# A helical minibinder against ribonuclease VapC

The surface covered by this binder, on the ribonuclease VapC from Halobacteria, spans several helices and their neighboring loops. It mixes aromatic side chains and small alanines with acidic and basic residues.

Target sequence: MKVLDANFLIDYLKGDEAVKEFYEANGDESEQWVVPVPAYAEVLVGEGNLPAGDVEGARADLAWTEKHAVDEHTAVLAGEIADEIGPEGPFLDGVDAIVAAVGRELDAPVVSTDGDLTHDETKKVVDTEDYRN

Starting binder, 90 residues: QSLEEILRIIAEFESGDFDDFEEDRKLFRKLILELEDNADEMSEEEKEEVFDVLRKILDAMEKLAEESGDDEEKKMVEKFRFMLRGLIKR

In silico complex, binder last:
Amino acid sequence: MKVLDANFLIDYLKGDEAVKEFYEANGDESEQWVVPVPAYAEVLVGEGNLPAGDVEGARADLAWTEKHAVDEHTAVLAGEIADEIGPEGPFLDGVDAIVAAVGRELDAPVVSTDGDLTHDETKKVVDTEDYRN
Amino acid sequence: QSLEEILRIIAEFESGDFDDFEEDRKLFRKLILELEDNADEMSEEEKEEVFDVLRKILDAMEKLAEESGDDEEKKMVEKFRFMLRGLIKR
């Protein structure tokens, strides 16, 4: 099981070679691909904001992902993770913190190339896999 | 939008000369969206019928990509095979 962030999904939709290499290497028949609903919303809103964007096309192209609903428990986990990173680490934004919280809730790595989620101090607290390394 | 609409599209696909990779791609996406919008109201048997149709469309796309030798079409077929496998497993 792996938890995907918004940037992974955006790069997937663009046909990014690093994303392709990652899912070909890690996407056997037993792998589960999970997307937190806020990260999914960020991707769809991005499509909706673009004049040439295609929200329905993005929904179709991402239908292989399992969407994970966020609740109050997830929000508490997001706050705890941000606190655990501490003052030497990055300032996680709300969606990044929620993605990390879903990773902890599911006991699954977060797949991201985001500088804050892949930061050395964040990696002490959250299991993260960078698809560009 | 319902299973009946999906079956009507399949009948048109099977009876017509869908020799256009882009039209098959559009059909594949449309059926995925119909499945997503109606999945909670569908039996497992009805979902399996849709998966069989998605496989048929993808087989047609693969044949067209092989005939054209277009590398971008082949890459898209590989991507759509991955997507369908993930969708069935959900």

All structures and outcomes here were computed, and none was checked by experiment.

At the start, the binder's helix 2 lay along target residues 54 to 63, with its Arg29 forming salt bridges to target Asp54 and Asp61. Helix 4 faced target Tyr12, Tyr23 and Trp64. Each mutant was made from, and compared with, the baseline, meaning the best design so far. Edits always refer to binder residues.

## Lys79Phe/Arg85Met/Gly86Ile

These helix 4 edits greatly improved the modelled interface. Lys79 had rested against target Tyr12, whereas Phe79 also reached Leu13 and Asp61. Gly86 had only grazed target Trp64, while Ile86 settled against both Tyr23 and Trp64. Position 85 traded target Glu29 for a slight touch on Tyr23, and binder Glu78 lost its salt bridge to target Lys20.

Covering aromatic rings with nonpolar side chains probably drove the gain, although no edit was isolated. This mutant became the baseline.

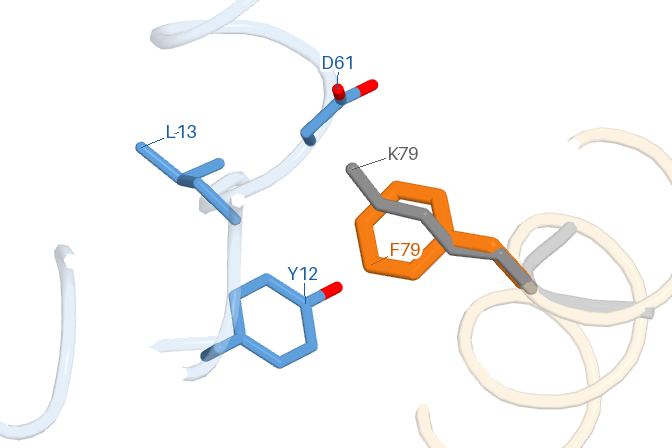
Lys79Phe beside target Tyr12, Leu13 and Asp61, with the old side chain gray, the new one orange and target residues blue. Only one of the repeated predictions is pictured each time, with dashes for its possible hydrogen bonds; the discussion ignores those that don't recur across predictions.

## Ile86Val/Arg90Trp

Predicted affinity fell with this pair. The binder shifted, and the shorter Val86 exchanged target Tyr23 for Trp33 while keeping Trp64. At the C-terminus, Arg90 had hydrogen-bonded to the backbone of target Ala63 and Trp64, but Trp90 lay against Gln32 and Glu66 instead. New salt bridges elsewhere apparently did not compensate.

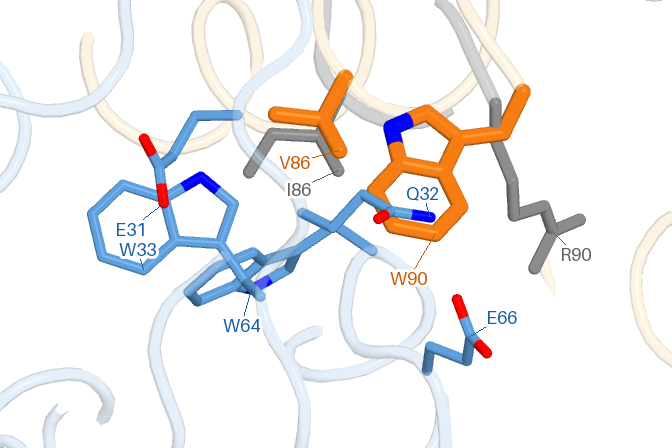
Arg90Trp and Ile86Val with target Gln32, Trp33, Trp64 and Glu66.

## Arg29Tyr/Phe79Ile

This combination was computed to be strongly unfavorable, and no reliable binding arrangement emerged. Tyrosine cannot reproduce the charge pairing of Arg29 with target Asp54 and Asp61, and isoleucine lacks the broad ring that had covered target Tyr12 and Leu13. Either loss could have been responsible.

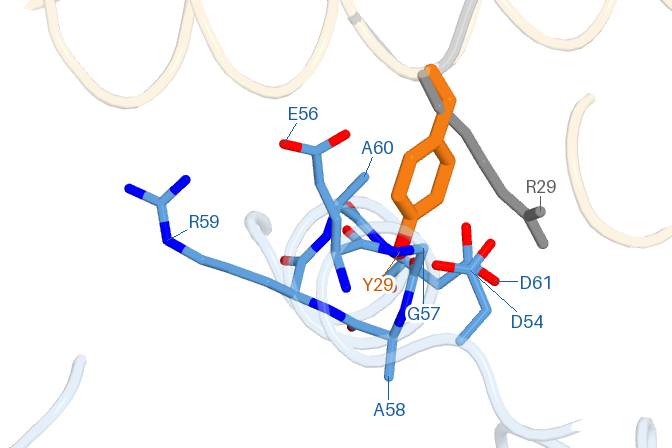
Arg29Tyr, overlaid on the baseline pose, near target Asp54 and Asp61.

## Ile32Thr/Arg90Gln

The modelled interface deteriorated. Ile32 in helix 2 had packed against target Ala60, which the smaller, more polar threonine only brushed. Gln90 kept the hydrogen bond to the target's Trp64 backbone but lost that to Ala63. Weaker cover of the alanine's methyl group was one plausible cost.

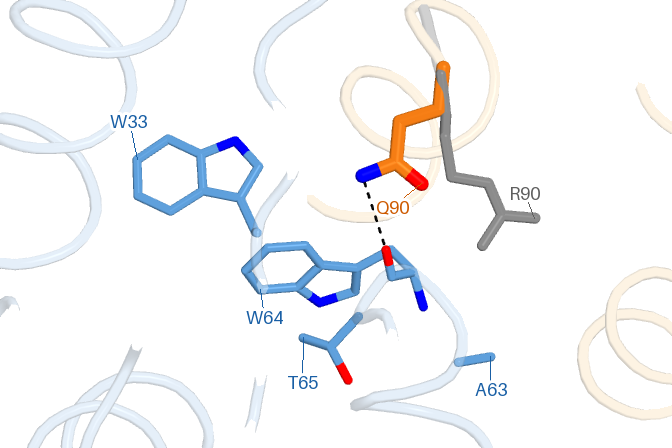
Arg90Gln beside target Ala63 and Trp64.

## Ile32Gly/Asp37Asn/Phe79Val

Together these lowered predicted affinity. Gly32 left target Ala60, Asn37 lost a marginal contact with target Arg59, and Val79 merely skimmed the patch around target Tyr12 and Leu13. Binder Leu33 also lost Arg59 and Ala60 on the target, suggesting that both helices had loosened.

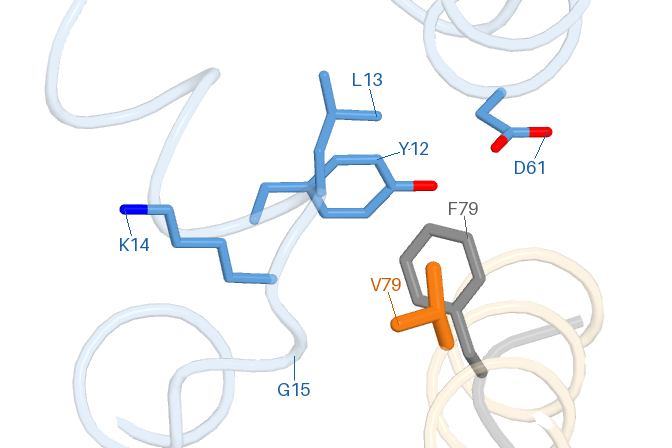
Phe79Val with target Tyr12, Leu13 and Asp61.

## Leu33Phe/Glu36Trp/Arg90Ser

Predicted affinity dropped sharply, and the binder could not be placed with confidence. Leu33 had fitted against target Glu56, Arg59 and Ala60, and Glu36 against Ala63. Large rings may have crowded this close approach of helix 2, while serine was probably too short for the backbone bonds of Arg90.

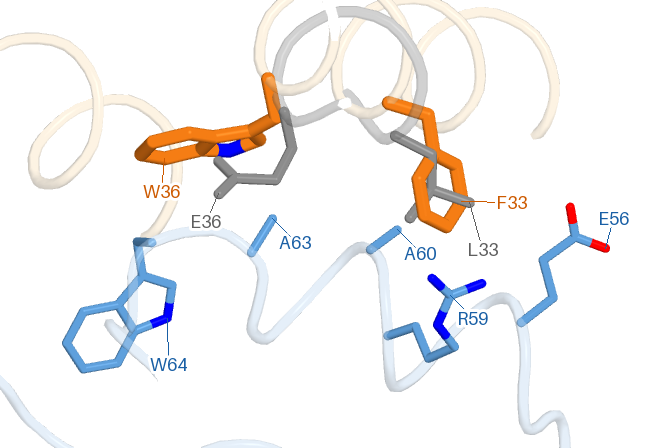
Leu33Phe and Glu36Trp near target Arg59, Ala60 and Ala63.

## Asp20Thr/Arg90Gln

This pair was computed to be favorable. Binder position 20, in a loop, made no lasting contact before or after. Gln90 retained the bond to the target's Trp64 backbone, binder Glu36 gained a salt bridge with target Lys67, and Met85 packed against target Tyr23.

Removing a positive charge near Lys67 may have helped. Since Arg90Gln had also accompanied Ile32Thr, that earlier decline more likely came from position 32. Both edits entered the baseline.

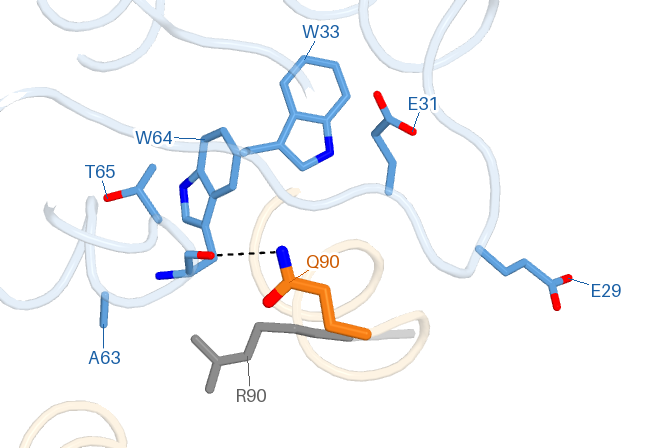
Arg90Gln with target Trp33, Ala63 and Trp64.

## Glu36Arg/Gln90Phe

Here the modelled interface worsened. Arg36 gained a hydrogen bond to the backbone of target Ala63, but replaced the salt bridge to Lys67 with a meeting of like charges. Phe90, whose ring cannot donate such a bond, scarcely reached target Trp64. Both changes plausibly contributed.

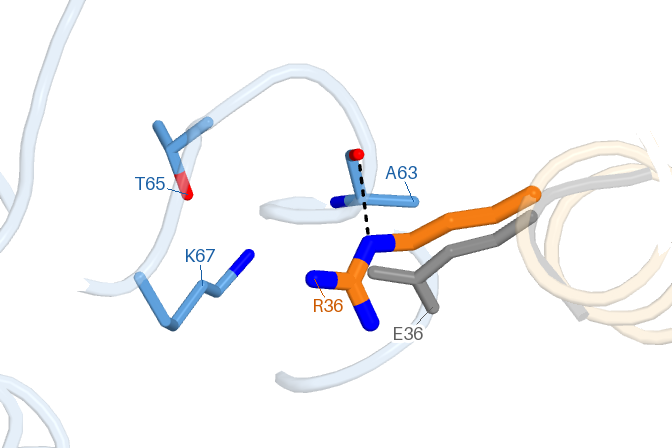
Glu36Arg beside target Ala63 and Lys67.

## Glu36Phe/Phe79Tyr

A large fall in predicted affinity followed. Phe36 stayed on target Ala63 but could not pair with Lys67. Tyr79 kept target Tyr12 and hydrogen-bonded to the backbone of Gly15 and Asp16, while leaving Leu13 and Asp61. Its hydroxyl may have drawn the ring from a better position, and salt bridges regained elsewhere did not rescue the mutant.

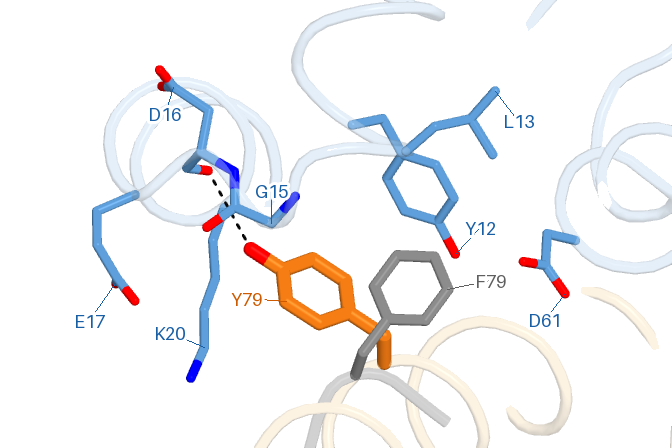
Phe79Tyr with target Tyr12, Leu13, Gly15 and Asp16.

## Phe18Ala/Met83Leu

Predicted affinity rose. Binder position 18 lay in a loop clear of the target. In helix 4, Met83 had touched target Asp61 and Trp64, whereas Leu83 touched only Asp61. The contacts did not explain the gain, though leucine's lower flexibility might have mattered. Both edits were carried forward.

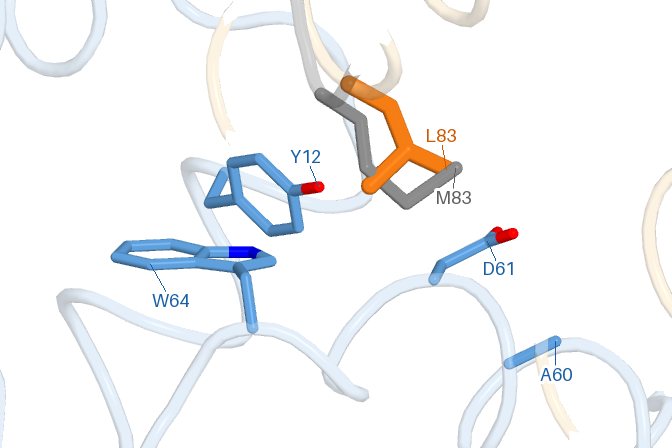
Met83Leu near target Asp61 and Trp64.

## Ser15Asn/Glu22Asp

The modelled interface was essentially unchanged, and the baseline stayed. Neither position, in helices 1 and 2 respectively, engaged the target steadily. A new contact between binder Lys89 and target Asp28 brought no evident benefit.

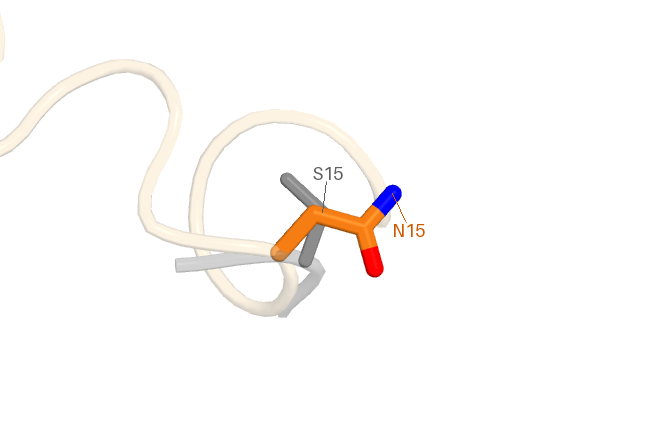
Ser15Asn, with no target residue close enough to draw.

## Leu33Val/Glu36Asp/Gln90His

These edits were computed to be unfavorable. Val33 kept target Ala60 but lost Arg59, and Asp36 no longer bridged to target Lys67, suggesting that both side chains were too short. His90 hydrogen-bonded to target Tyr23 instead of the Trp64 backbone. Binder Ile32 and Leu87 also lost their packing.

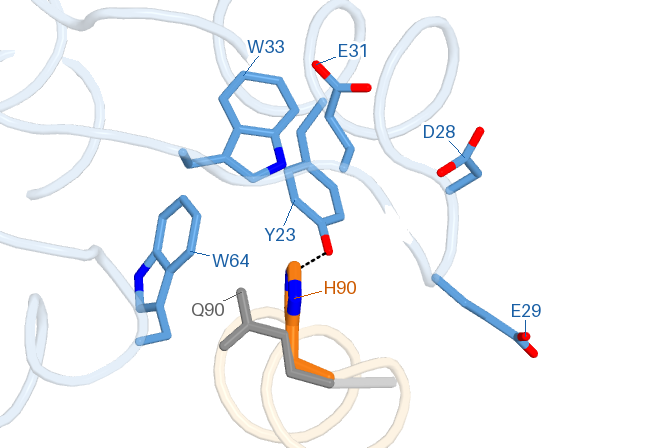
Gln90His with target Tyr23 and Trp64.

## Arg8Lys/Ala39Lys

Predicted affinity held level, so neither edit was kept. These positions in helices 1 and 2 had no persistent target contact with either side chain, which probably explains their tolerance.

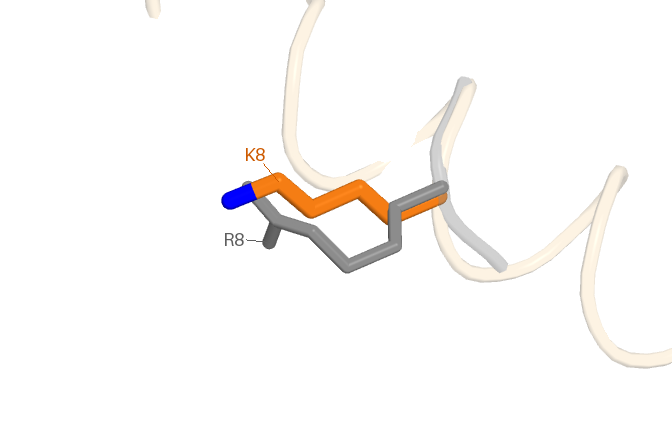
Arg8Lys, with no target residue near enough to show.

## Arg29Leu/Ile86Tyr

The modelled interface deteriorated severely, leaving no dependable pose. Leucine removed the charge facing target Asp54 and Asp61. Tyrosine may also have been too bulky for the place Ile86 occupied against target Tyr23 and Trp64.

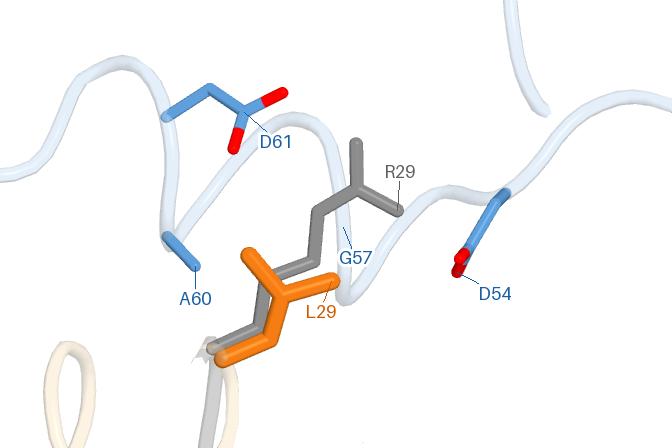
Arg29Leu, superimposed on the baseline pose, beside target Asp54 and Asp61.

## Arg29Leu/Ile86Asp

This pairing was also computed to be highly unfavorable, with no trustworthy placement. Aspartate would bring a charge against the target's aromatic rings, a costly setting for a group that needs water. The shared Arg29Leu could, however, explain both this result and the previous one.

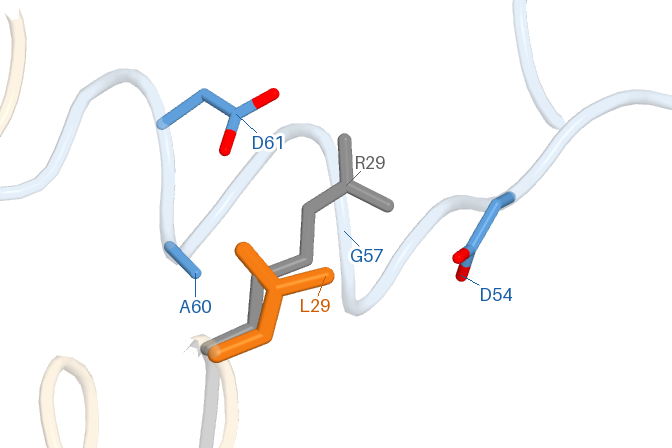
Arg29Leu laid onto the baseline pose near target Asp54, Gly57 and Asp61.

## Phe79Val/Phe80Thr/Leu83Tyr

Predicted affinity fell steeply. Val79 retained only target Tyr12, Thr80 lost a faint contact with target Asp61, and Tyr83 moved from Asp61 to Trp64. The binder shifted, and its Phe82 left target Tyr12 and Lys20. Redistributing bulk along helix 4 apparently spoiled its fit.

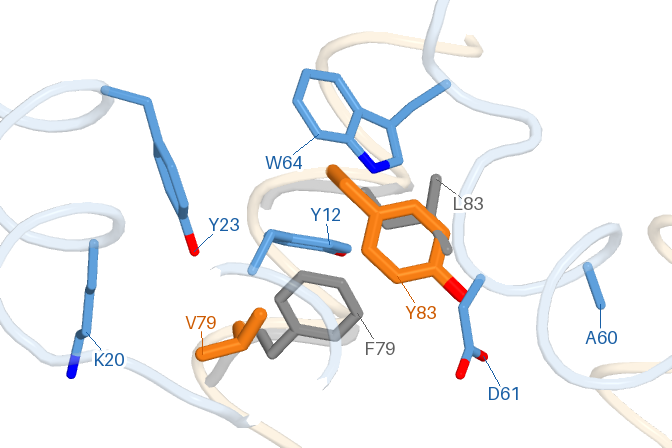
Leu83Tyr and Phe79Val with target Tyr12, Asp61 and Trp64.

## Ile32Phe/Ile86Met

With these edits the modelled interface became much worse, and its geometry was uncertain. Phenylalanine may have been too large opposite target Ala60, while flexible methionine may have fitted target Tyr23 and Trp64 less well than isoleucine. Staying hydrophobic was evidently not enough.

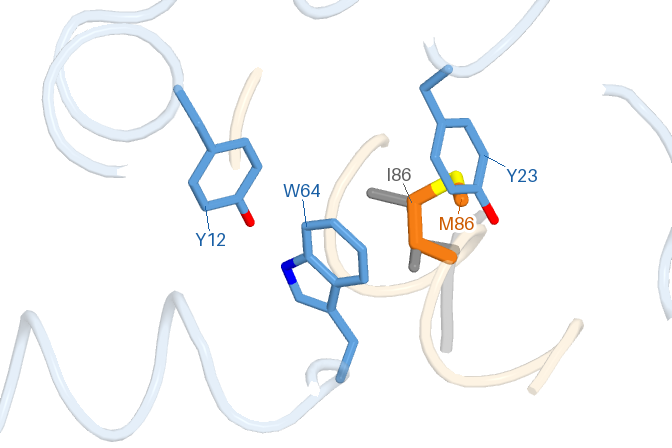
Ile86Met, overlaid on the baseline pose, near target Tyr23 and Trp64.

## Arg29Lys/Phe82Tyr

Though conservative, this pair was computed to be very unfavorable and gave no credible pose. Lysine keeps the charge but lacks the wide guanidinium group that had spanned target Asp54 and Asp61. Tyr82 added a hydroxyl to a ring that had nestled among target Tyr12, Lys20 and Tyr23. Their effects could not be separated.

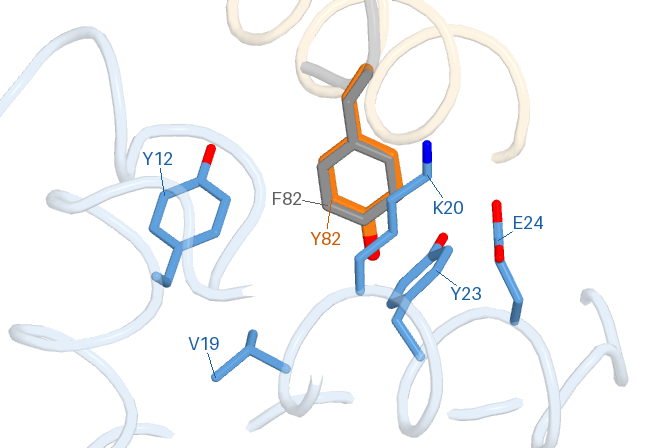
Phe82Tyr, placed on the baseline pose, among target Tyr12, Lys20 and Tyr23.

## The resulting design

The best design combined Lys79Phe/Arg85Met/Gly86Ile, Asp20Thr/Arg90Gln and Phe18Ala/Met83Leu. Its interface was predicted with confidence and was computed to be far better than the starting one.

Final sequence: QSLEEILRIIAEFESGDADTFEEDRKLFRKLILELEDNADEMSEEEKEEVFDVLRKILDAMEKLAEESGDDEEKKMVEFFRFLLMILIKQ

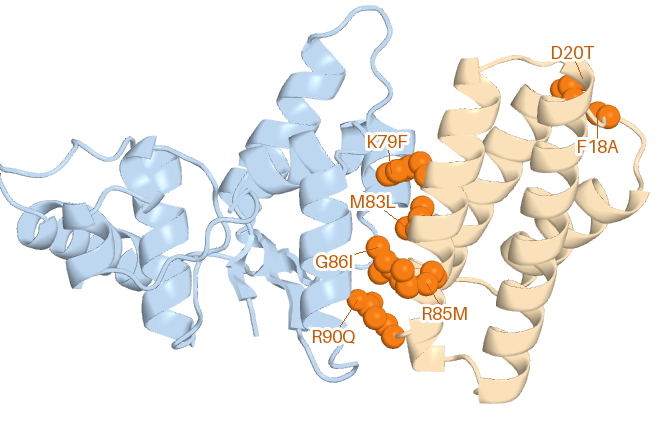
The final complex, with the target pale blue, the binder pale orange and side chains differing from the start as orange spheres.

## What this target wants from a binder

Because edits came in groups, preferences at single positions remain inferences. On helix 4, the predictions favored a fitted nonpolar face: Phe79 against target Tyr12 and Leu13, Phe82 against Tyr12 and Tyr23, and Ile86 against Tyr23 and Trp64, supported by Leu83, Met85 and Leu87. Beyond it, they favored Gln90 hydrogen-bonding to the target's Trp64 backbone.

On helix 2, they favored Arg29 opposite target Asp54 and Asp61, medium aliphatic side chains at 32 and 33 over target Ala60, and Glu36 reaching target Lys67.

The predictions argued against replacing Arg29, shrinking or enlarging the residues at 32, 33 and 86, adding hydroxyls to Phe79 or Phe82, and placing positive charge beside target Lys67. Extra salt bridges or hydrogen bonds did not appear to make up for lost packing.